# Side-chain requirements of a minibinder against a Lysinibacillus metallo-endopeptidase

The target was an ImmA/IrrE family metallo-endopeptidase from Lysinibacillus.

Target sequence: MNCTTHTEDFVKDLYLKIGIYQPQQLNYRTIANALGIRVFPAPYDGPSQALFAKNIPFIFLGRHLTPQQTWQDFCHELNHILQHTGNQSYMRSTWIDYQEKKANTFMYHACIPTFMLDELIVNDSSLTINELQLIFNVEYEFAEKRLTQYFNNKNMPKWNSTFL

Starting binder sequence: MTKEELKKEIFEELEKEDLNKLFIFAYKLIMGNAEEIGKIKAKKFLEELFDVLLEFSEVPLEADIKNPISEEDKKKIKEKLEKKIDEFYEKN

Predicted structure:
């Protein structure tokens, strides 16, 4: 059996349920439509943000983002939509930081899913970071960090998957 | 920002009778002041204001498309927004 983390399993289950199997299907508009998420450009020079109104999820994407940054930000905010955590109005700053770290971890996996990387690496043992950034439409440094994380997880014992 | 200042700004924008512009204005006003209000409180407050505006929207929210407001709806929107603003300032 494959030793995968909860985040890897969640992302795979999500994408398979909405009919996404291959990297070229990774499109934030397609995902948003499938999940009933309304997406708009943010109306000012602020960060991307997720919010709910009348139980409709909204994602506002920051202005002046590259297509790669837009895709990365969408996946970051998607975590907030999918987790829709409880009342944050009286939470301490450390809890907010923890939630942002979870959203960051989700973002890397949603942009570059493990089950898609598995297929690519089986078929091409010489896959480069530049090829990954093109295939998954992400920034070079983003792809580099995700690939490092991917190989670390494959080589790490069960202990590491407990803390992800 | 005081309750009276917030009402003044929002109701002046409502008088322009374009629901999509009101959505955008409310977003800018609340989230632009999120450090003063508190980021979590500002987001929740904005969600409550959007709840009101979505009751009256027959078209998707698209920033640059005019979404006219009838005089009857304007009165209803003002009443409901005022109630949400009052509730927010009583709790915070």
């Amino acid at each position: 059996m494959n030793c995968t983390t909860h985040t890897e399993d969640f992302v795979k289950d999500l994408y398979l349920k909405i009919g996404i199997y291959q990297p070229q299907q990774l499109n934030y508009r397609t995902i948003a439509n499938a999940l009933g998420i309304r997406v708009f450009p943010a109306p000012y020079d602020g960060p991307s943000q997720a919010l709910f109104a009348k139980n409709i999820p909204f994602i506002f994407l920051g202005r002046h983002l590259t297509p790669q940054q837009t895709w990365q930000d969408f996946c970051h905010e998607l975590n907030h939509i999918l987790q829709h955590t409880g009342n944050q109005s009286y939470m301490r700053s450390t809890w907010i930081d923890y939630q942002e770290k979870k959203a960051n971890t989700f973002m890397y996996h949603a942009c570059i899913p493990t089950f898609m990387l598995d297929e690519l690496i089986v078929n091409d043992s010489s896959l480069t970071i530049n090829e990954l950034q093109l295939i998954f439409n992400v920034e070079y440094e983003f792809a580099e960090k995700r690939l490092t994380q991917y190989f670390n997880n494959k080589n790490m014992p069960k202990w590491n998957s407990t803390f992800l | 920002m005081t309750k009276e200042e917030l009402k003044k700004e929002i109701f002046e924008e409502l008088e322009k009778e374009d629901l999509n512009k009101l959505f955008i204005f409310a977003y800018k006003l609340i989230m632009g002041n999120a450090e003063e209000i508190g980021k979590i409180k500002a987001k929740k407050f904005l969600e409550e204001l959007f709840d009101v505006l979505l009751e009256f929207s027959e078209v998707p929210l698209e920033a640059d498309i005019k979404n006219p407001i009838s005089e009857e709806d304007k009165k209803k929107i003002k009443e409901k927004l005022e109630k949400k603003i009052d509730e927010f300032y009583e709790k915070n």

All structures and binding outcomes described here were computed predictions, and none was measured experimentally.

## 1. Positions 28, 32 and 63

Changing the starting binder's lysine 28 to arginine, glycine 32 to glutamate and alanine 63 to lysine was predicted to be advantageous. On binder helix 2, Arg28 kept contact with target Tyr44 but left target Pro43, while Glu32 rested against Tyr44, which glycine had only grazed. Loop position 63 made no lasting contact before or after. Fuller coverage of the tyrosine may explain the gain, although no substitution was isolated. This candidate became the reference, the design on which further candidates were built and judged.

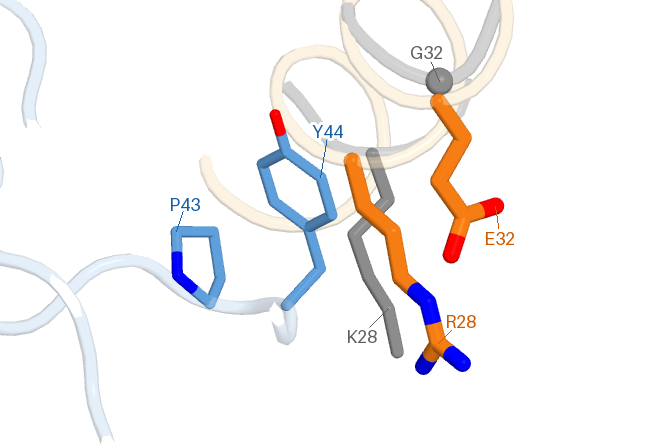
Lysine 28 to arginine and glycine 32 to glutamate, with old side chains gray, new ones orange, and target Pro43 and Tyr44 blue. These views use one predicted model apiece and draw its polar contacts as dashes; the discussion ignores those that don't recur across predictions.

## 2. Positions 31 and 51

With methionine 31 to valine and aspartate 51 to serine, the modelled interaction became much weaker. Binder Val31 still reached target Tyr44, but on helix 3, Ser51 touched target Lys54 without the aspartate's hydrogen bond to its backbone. The missing bond may have mattered, as may valine's poor suitability for helices. Neither substitution was kept.

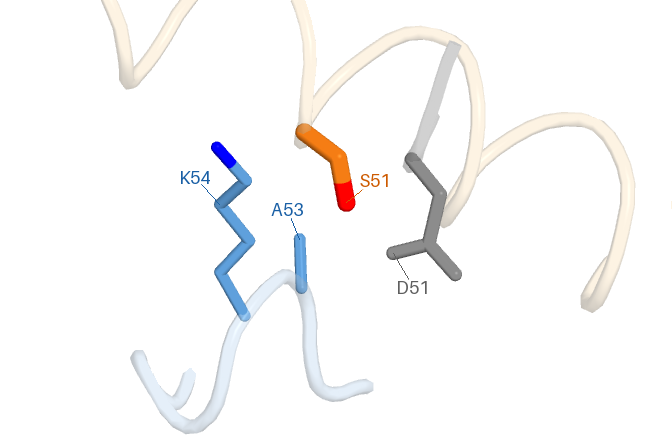
Aspartate 51 to serine, beside target Ala53 and Lys54.

## 3. Positions 28 and 47

Arginine 28 to asparagine with glutamate 47 to leucine was expected to hurt severely. Binder Asn28 met target Pro43 instead of Tyr44. Binder Leu47 lay against target Leu51 and Ala53, but its nonpolar side chain could not replace the glutamate's hydrogen bond to the backbone of target Phe52. The binder shifted, and its Lys43 lost a bond to the backbone of target Ala50, suggesting that these polar links helped position helix 3.

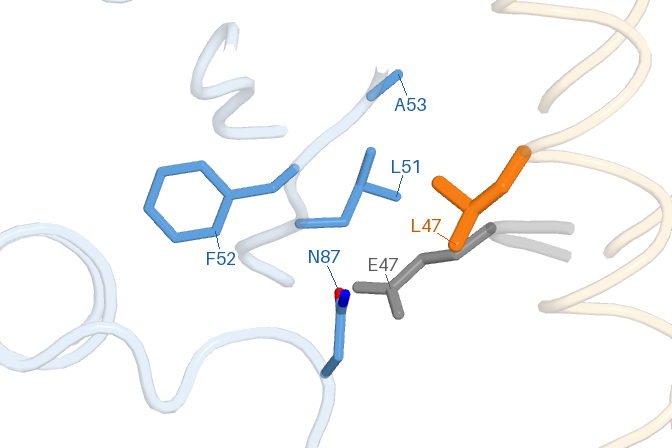
Glutamate 47 to leucine, with target Leu51, Phe52, Ala53 and Asn87.

## 4. Positions 31 and 50

The candidate carrying methionine 31 to isoleucine and phenylalanine 50 to leucine was expected to be a weaker binder. Binder Ile31 left target Tyr44 and only brushed target Gln49, whose hydrogen bond with binder Tyr27 disappeared. Binder Leu50 retained target Ala53 and added Phe58, so the visible losses lay around position 31, though either substitution could have contributed.

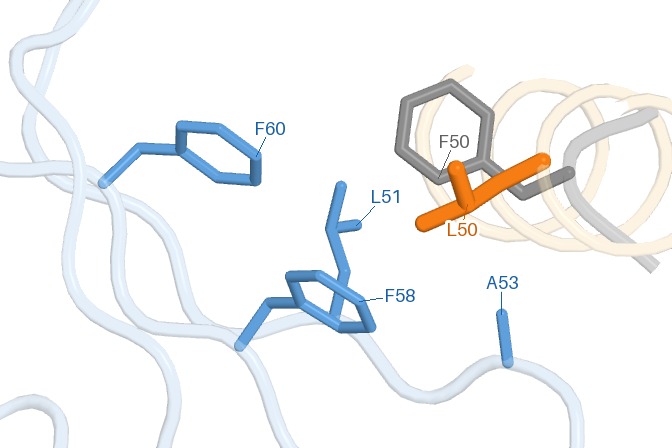
Phenylalanine 50 to leucine, among target Leu51, Ala53, Phe58 and Phe60.

## 5. Positions 43 and 54

Lysine 43 to glutamine and leucine 54 to glutamate were together predicted to be highly damaging, and the binder could not be placed reliably. In the reference, Lys43 bonded to the backbone of target Ala50, while Leu54 sat against target Ala53, Lys54 and Phe58. Shortening the hydrogen-bond donor and putting a charge into a largely nonpolar contact were both plausible causes.

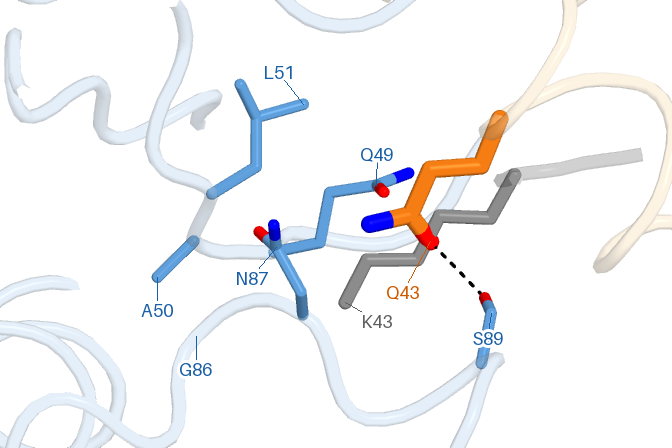
Lysine 43 to glutamine, near target Gln49, Ala50 and Leu51.

## 6. Positions 31, 62 and 64

Combining methionine 31 to valine, glutamate 62 to aspartate and aspartate 64 to isoleucine greatly weakened the modelled interaction and left the binding arrangement uncertain. The binder's loop residues had contributed little directly: Glu62 skimmed target Phe40, and Asp64 had no consistent partner. Suspicion therefore fell on Val31, shared with candidate 2, although an effect on loop shape could not be excluded.

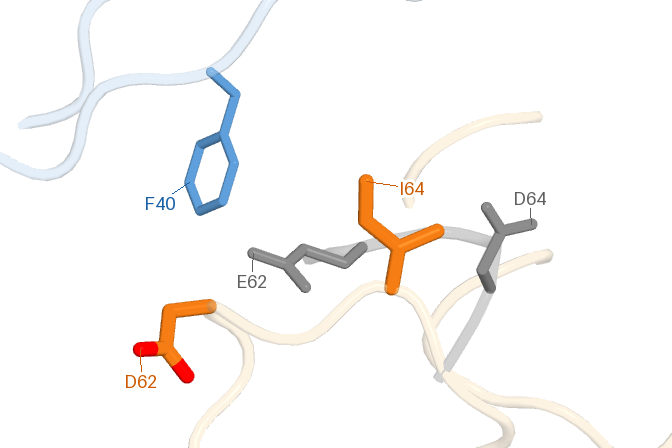
Glutamate 62 to aspartate and aspartate 64 to isoleucine, overlaid on the reference pose with target Phe40.

## 7. Positions 46 and 47

Leucine 46 to histidine with glutamate 47 to phenylalanine was expected to give a far weaker binder. No dependable complex emerged. Both original residues had leaned on target Leu51, and binder Glu47 had bonded to the backbone of target Phe52. Histidine probably suited the leucine surface less well, and phenylalanine's ring could not supply that bond.

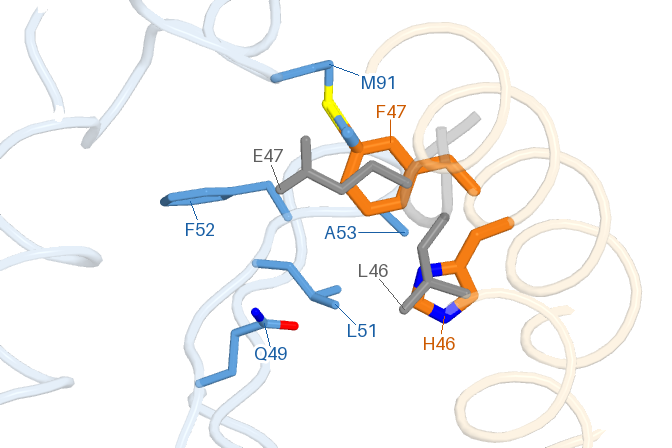
Leucine 46 to histidine and glutamate 47 to phenylalanine, near target Leu51, Phe52 and Ala53.

## 8. Positions 28 and 32

Arginine 28 to lysine and glutamate 32 to aspartate were jointly expected to hurt. Both reference residues had contacted target Tyr44, whereas Lys28 now met target Pro43 and the shorter Asp32 scarcely reached the tyrosine. Because the charges were preserved, side-chain reach and shape offered the likelier explanation.

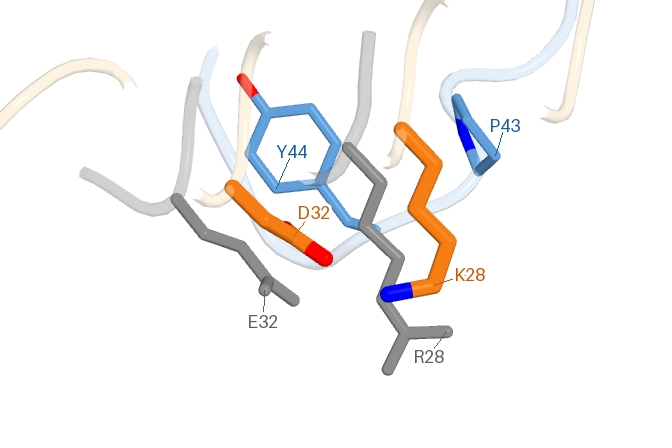
Arginine 28 to lysine and glutamate 32 to aspartate, beside target Pro43 and Tyr44.

## 9. Positions 24, 31 and 54

Isoleucine 24 to phenylalanine, methionine 31 to lysine and leucine 54 to phenylalanine made the modelled interaction far weaker. Binder Phe24 stayed on target Pro43. Binder Lys31 gained a hydrogen bond to target Gln49, but binder Tyr27 lost its own, and Arg28 left target Tyr44. Binder Phe54 exchanged target Ala53 and Phe58 for Ile56, suggesting that the ring fitted poorly where leucine had sat.

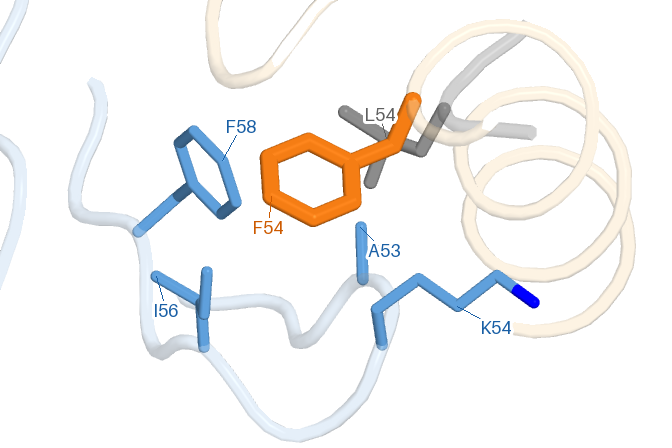
Leucine 54 to phenylalanine, with target Ala53, Lys54, Ile56 and Phe58.

## 10. Positions 47 and 58

Glutamate 47 to aspartate with glutamate 58 to aspartate was predicted to be severely damaging, and no trustworthy placement was found. Binder Glu58, in a loop, had made only marginal contact with target Arg38. Position 47 was thus the stronger suspect, since a carboxylate held one methylene closer to the helix might not reach the backbone of target Phe52.

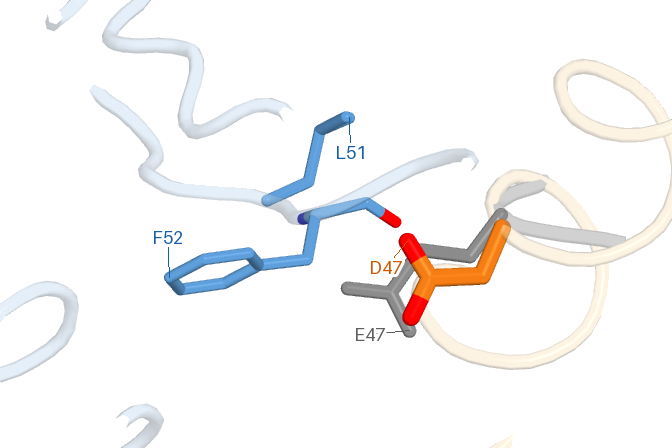
Glutamate 47 to aspartate, overlaid on the reference pose with target Leu51 and Phe52.

## 11. Positions 40, 47 and 50

Isoleucine 40 to arginine, glutamate 47 to aspartate and phenylalanine 50 to asparagine were expected to hurt greatly. The binder's position was again unresolved. Its Ile40 had contacted target Ile96, and its Phe50 target Ala53. Making these hydrophobic residues polar may have compounded the shortening at position 47.

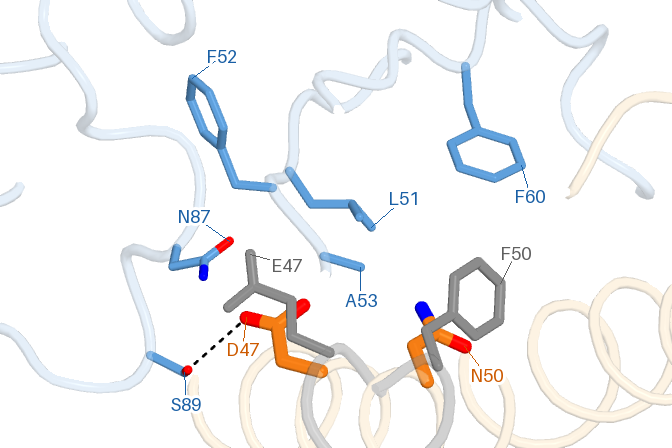
Glutamate 47 to aspartate and phenylalanine 50 to asparagine, near target Leu51, Phe52, Ala53 and Phe60.

## 12. Positions 31 and 51

Methionine 31 to arginine with aspartate 51 to serine was expected to yield a much weaker binder. Binder Arg31 kept target Tyr44 and bonded to target Gln49. However, binder positions 51 and 47 lost their bonds to the backbones of target Lys54 and Phe52, respectively. The new polar contact apparently could not compensate for a loosened helix 3.

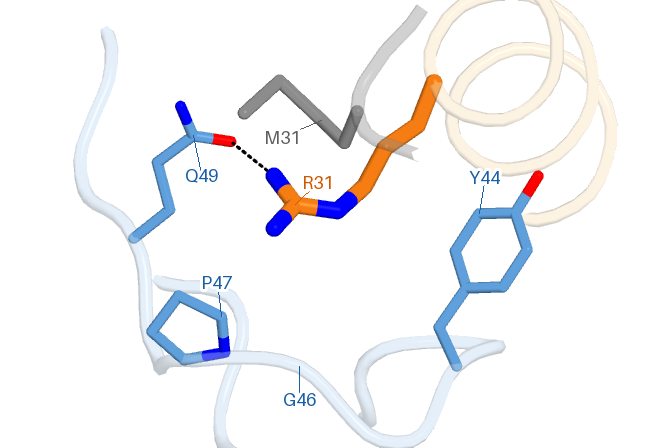
Methionine 31 to arginine, with target Tyr44, Gly46, Pro47 and Gln49.

## 13. Positions 27 and 47

After tyrosine 27 to histidine and glutamate 47 to serine, the modelled interaction weakened. Binder His27 preserved the hydrogen bond to target Gln49, and Ser47 the bond to the backbone of target Phe52, but both smaller residues lost target Leu51. Retaining the backbone bond may have limited the harm without making up for the lost packing.

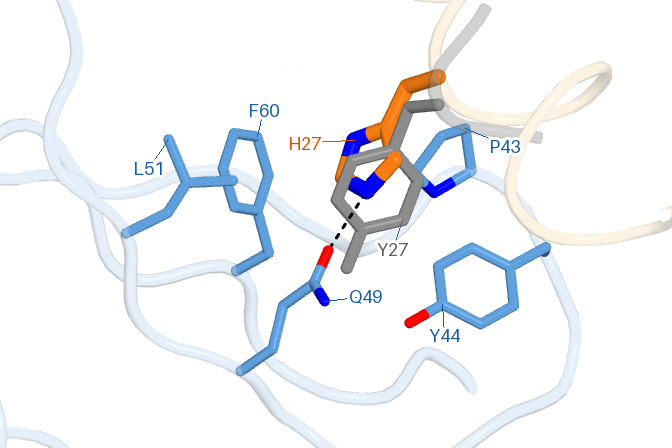
Tyrosine 27 to histidine, among target Pro43, Tyr44, Gln49, Leu51 and Phe60.

## 14. Positions 24 and 28

Isoleucine 24 to methionine with arginine 28 to lysine was expected to help. Where isoleucine had touched only target Pro43, the longer, flexible Met24 also reached target Phe40 and Phe60. Binder Lys28 spanned target Pro43 and Tyr44, with Glu32 still present, unlike in candidate 8. Better coverage of this aromatic surface probably explained the gain, although the credit could not be divided. This candidate replaced candidate 1 as the reference.

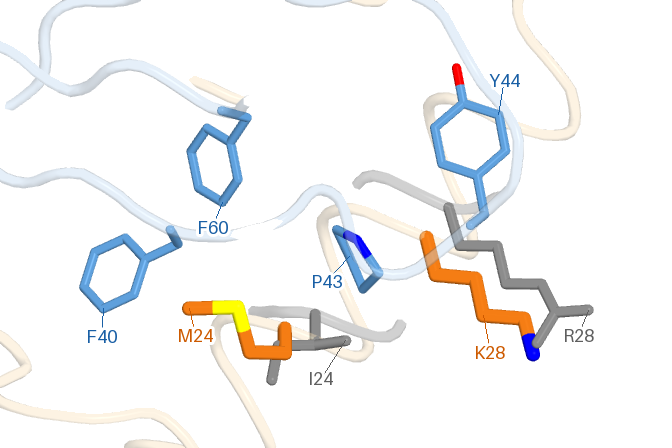
Isoleucine 24 to methionine and arginine 28 to lysine, with target Phe40, Pro43, Tyr44 and Phe60.

## 15. Positions 28 and 31

Lysine 28 to arginine with methionine 31 to valine was predicted to be strongly damaging to the new reference. Both residues still touched target Tyr44, but binder Met24 lost target Phe40 and Phe60, and binder Tyr27 lost target Leu51. Since arginine had been accommodated earlier, the branched valine seemed likelier to have disturbed the seating of helix 2.

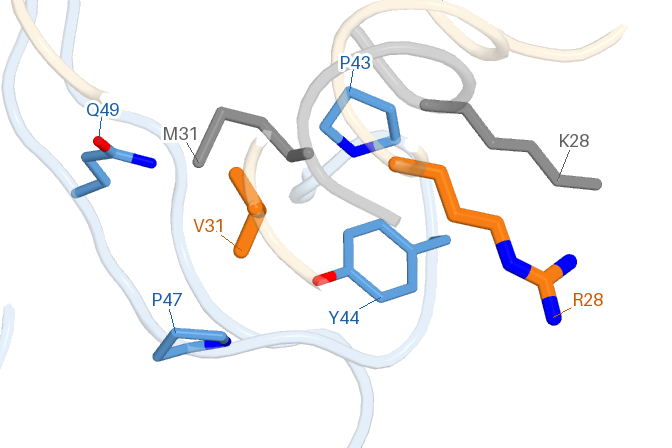
Lysine 28 to arginine and methionine 31 to valine, near target Pro43, Tyr44 and Gln49.

## 16. Positions 28 and 31

Lysine 28 to phenylalanine and methionine 31 to leucine sharply weakened the modelled interaction. With no reliable complex, the fate of their contacts around target Pro43 and Tyr44 was unknown. Hydrophobic character alone appeared insufficient for this target loop.

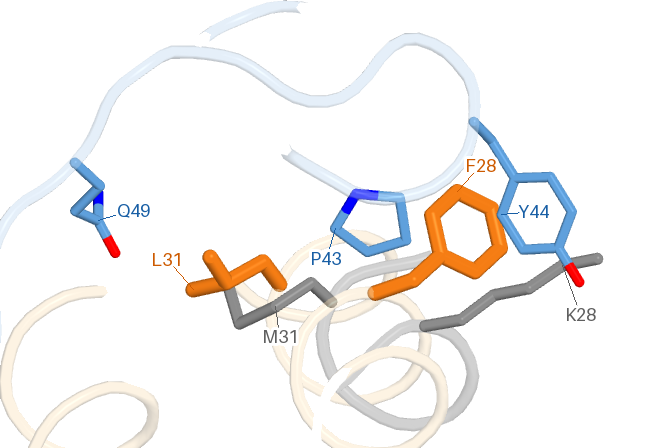
Lysine 28 to phenylalanine and methionine 31 to leucine, near target Pro43, Tyr44 and Gln49.

## 17. Positions 43, 54 and 60

Changing lysine 43, leucine 54 and proline 60 each to methionine was expected to give a far weaker binder. Binder Met43 could not bond to the backbone of target Ala50, and Met60 abandoned the proline's contacts with target Phe40 and Phe58. Binder Met54 additionally reached target Arg38 and Ile56, but the binder shifted overall, perhaps for want of the polar anchor and the rigid proline.

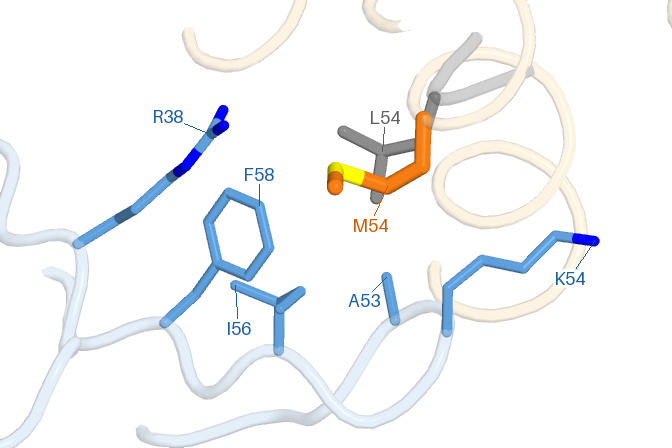
Leucine 54 to methionine, with target Arg38, Ala53, Lys54, Ile56 and Phe58.

## 18. Positions 24, 41 and 47

Methionine 24 to isoleucine, lysine 41 to asparagine and glutamate 47 to glutamine were predicted to be very damaging. Binder Ile24 lost target Phe60, while position 41 remained without a stable partner. Binder Gln47 kept the backbone bond to target Phe52 but no longer nestled against that residue, and binder Tyr27 and Leu46 lost target Leu51. Preserving that bond was apparently not enough.

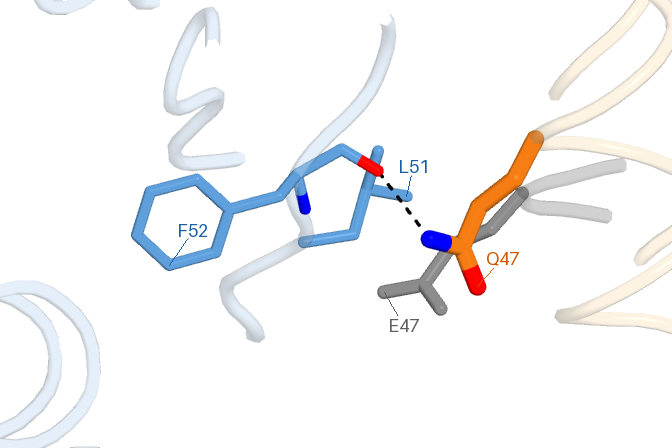
Glutamate 47 to glutamine, beside target Leu51 and Phe52.

## The resulting design and the target's preferences

Candidate 14 was the best overall, with a confidently modelled interface and much stronger predicted binding than the start. It carried isoleucine 24 to methionine, glycine 32 to glutamate and alanine 63 to lysine.

Final binder sequence: MTKEELKKEIFEELEKEDLNKLFMFAYKLIMENAEEIGKIKAKKFLEELFDVLLEFSEVPLEKDIKNPISEEDKKKIKEKLEKKIDEFYEKN

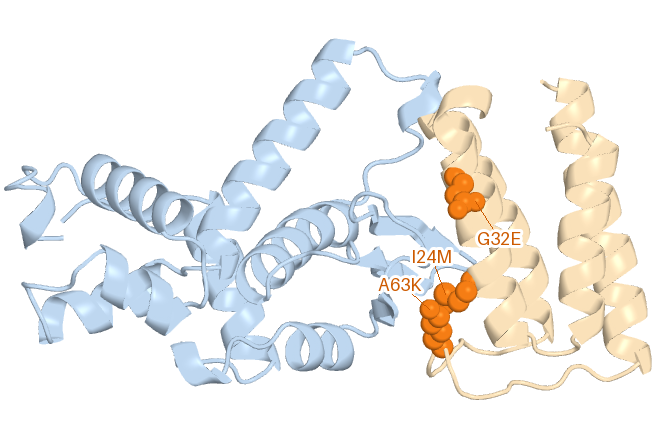
The final complex, with the target pale blue, the binder pale orange and side chains differing from the start as orange spheres.

Because substitutions were always combined, preferences at single positions remained inferences. On binder helix 2, the predictions favored long, flexible side chains: Met24 over target Phe40, Pro43 and Phe60, and Lys28 (or arginine), Met31 and Glu32 around target Tyr44. Binder Tyr27 combined broad aromatic packing with a hydrogen bond to target Gln49.

On helix 3, they favored polar Lys43, Glu47 and Asp51, bonded to the target backbone at Ala50, Phe52 and Lys54. Alongside these, the binder's nonpolar Leu46, Phe50, Leu54 and loop Pro60 covered target Leu51, Ala53 and the nearby phenylalanines. The predictions argued against replacing binder Met31 or Glu47, even conservatively, removing the bonds to the target backbone, or putting polar groups into the hydrophobic contacts of helix 3.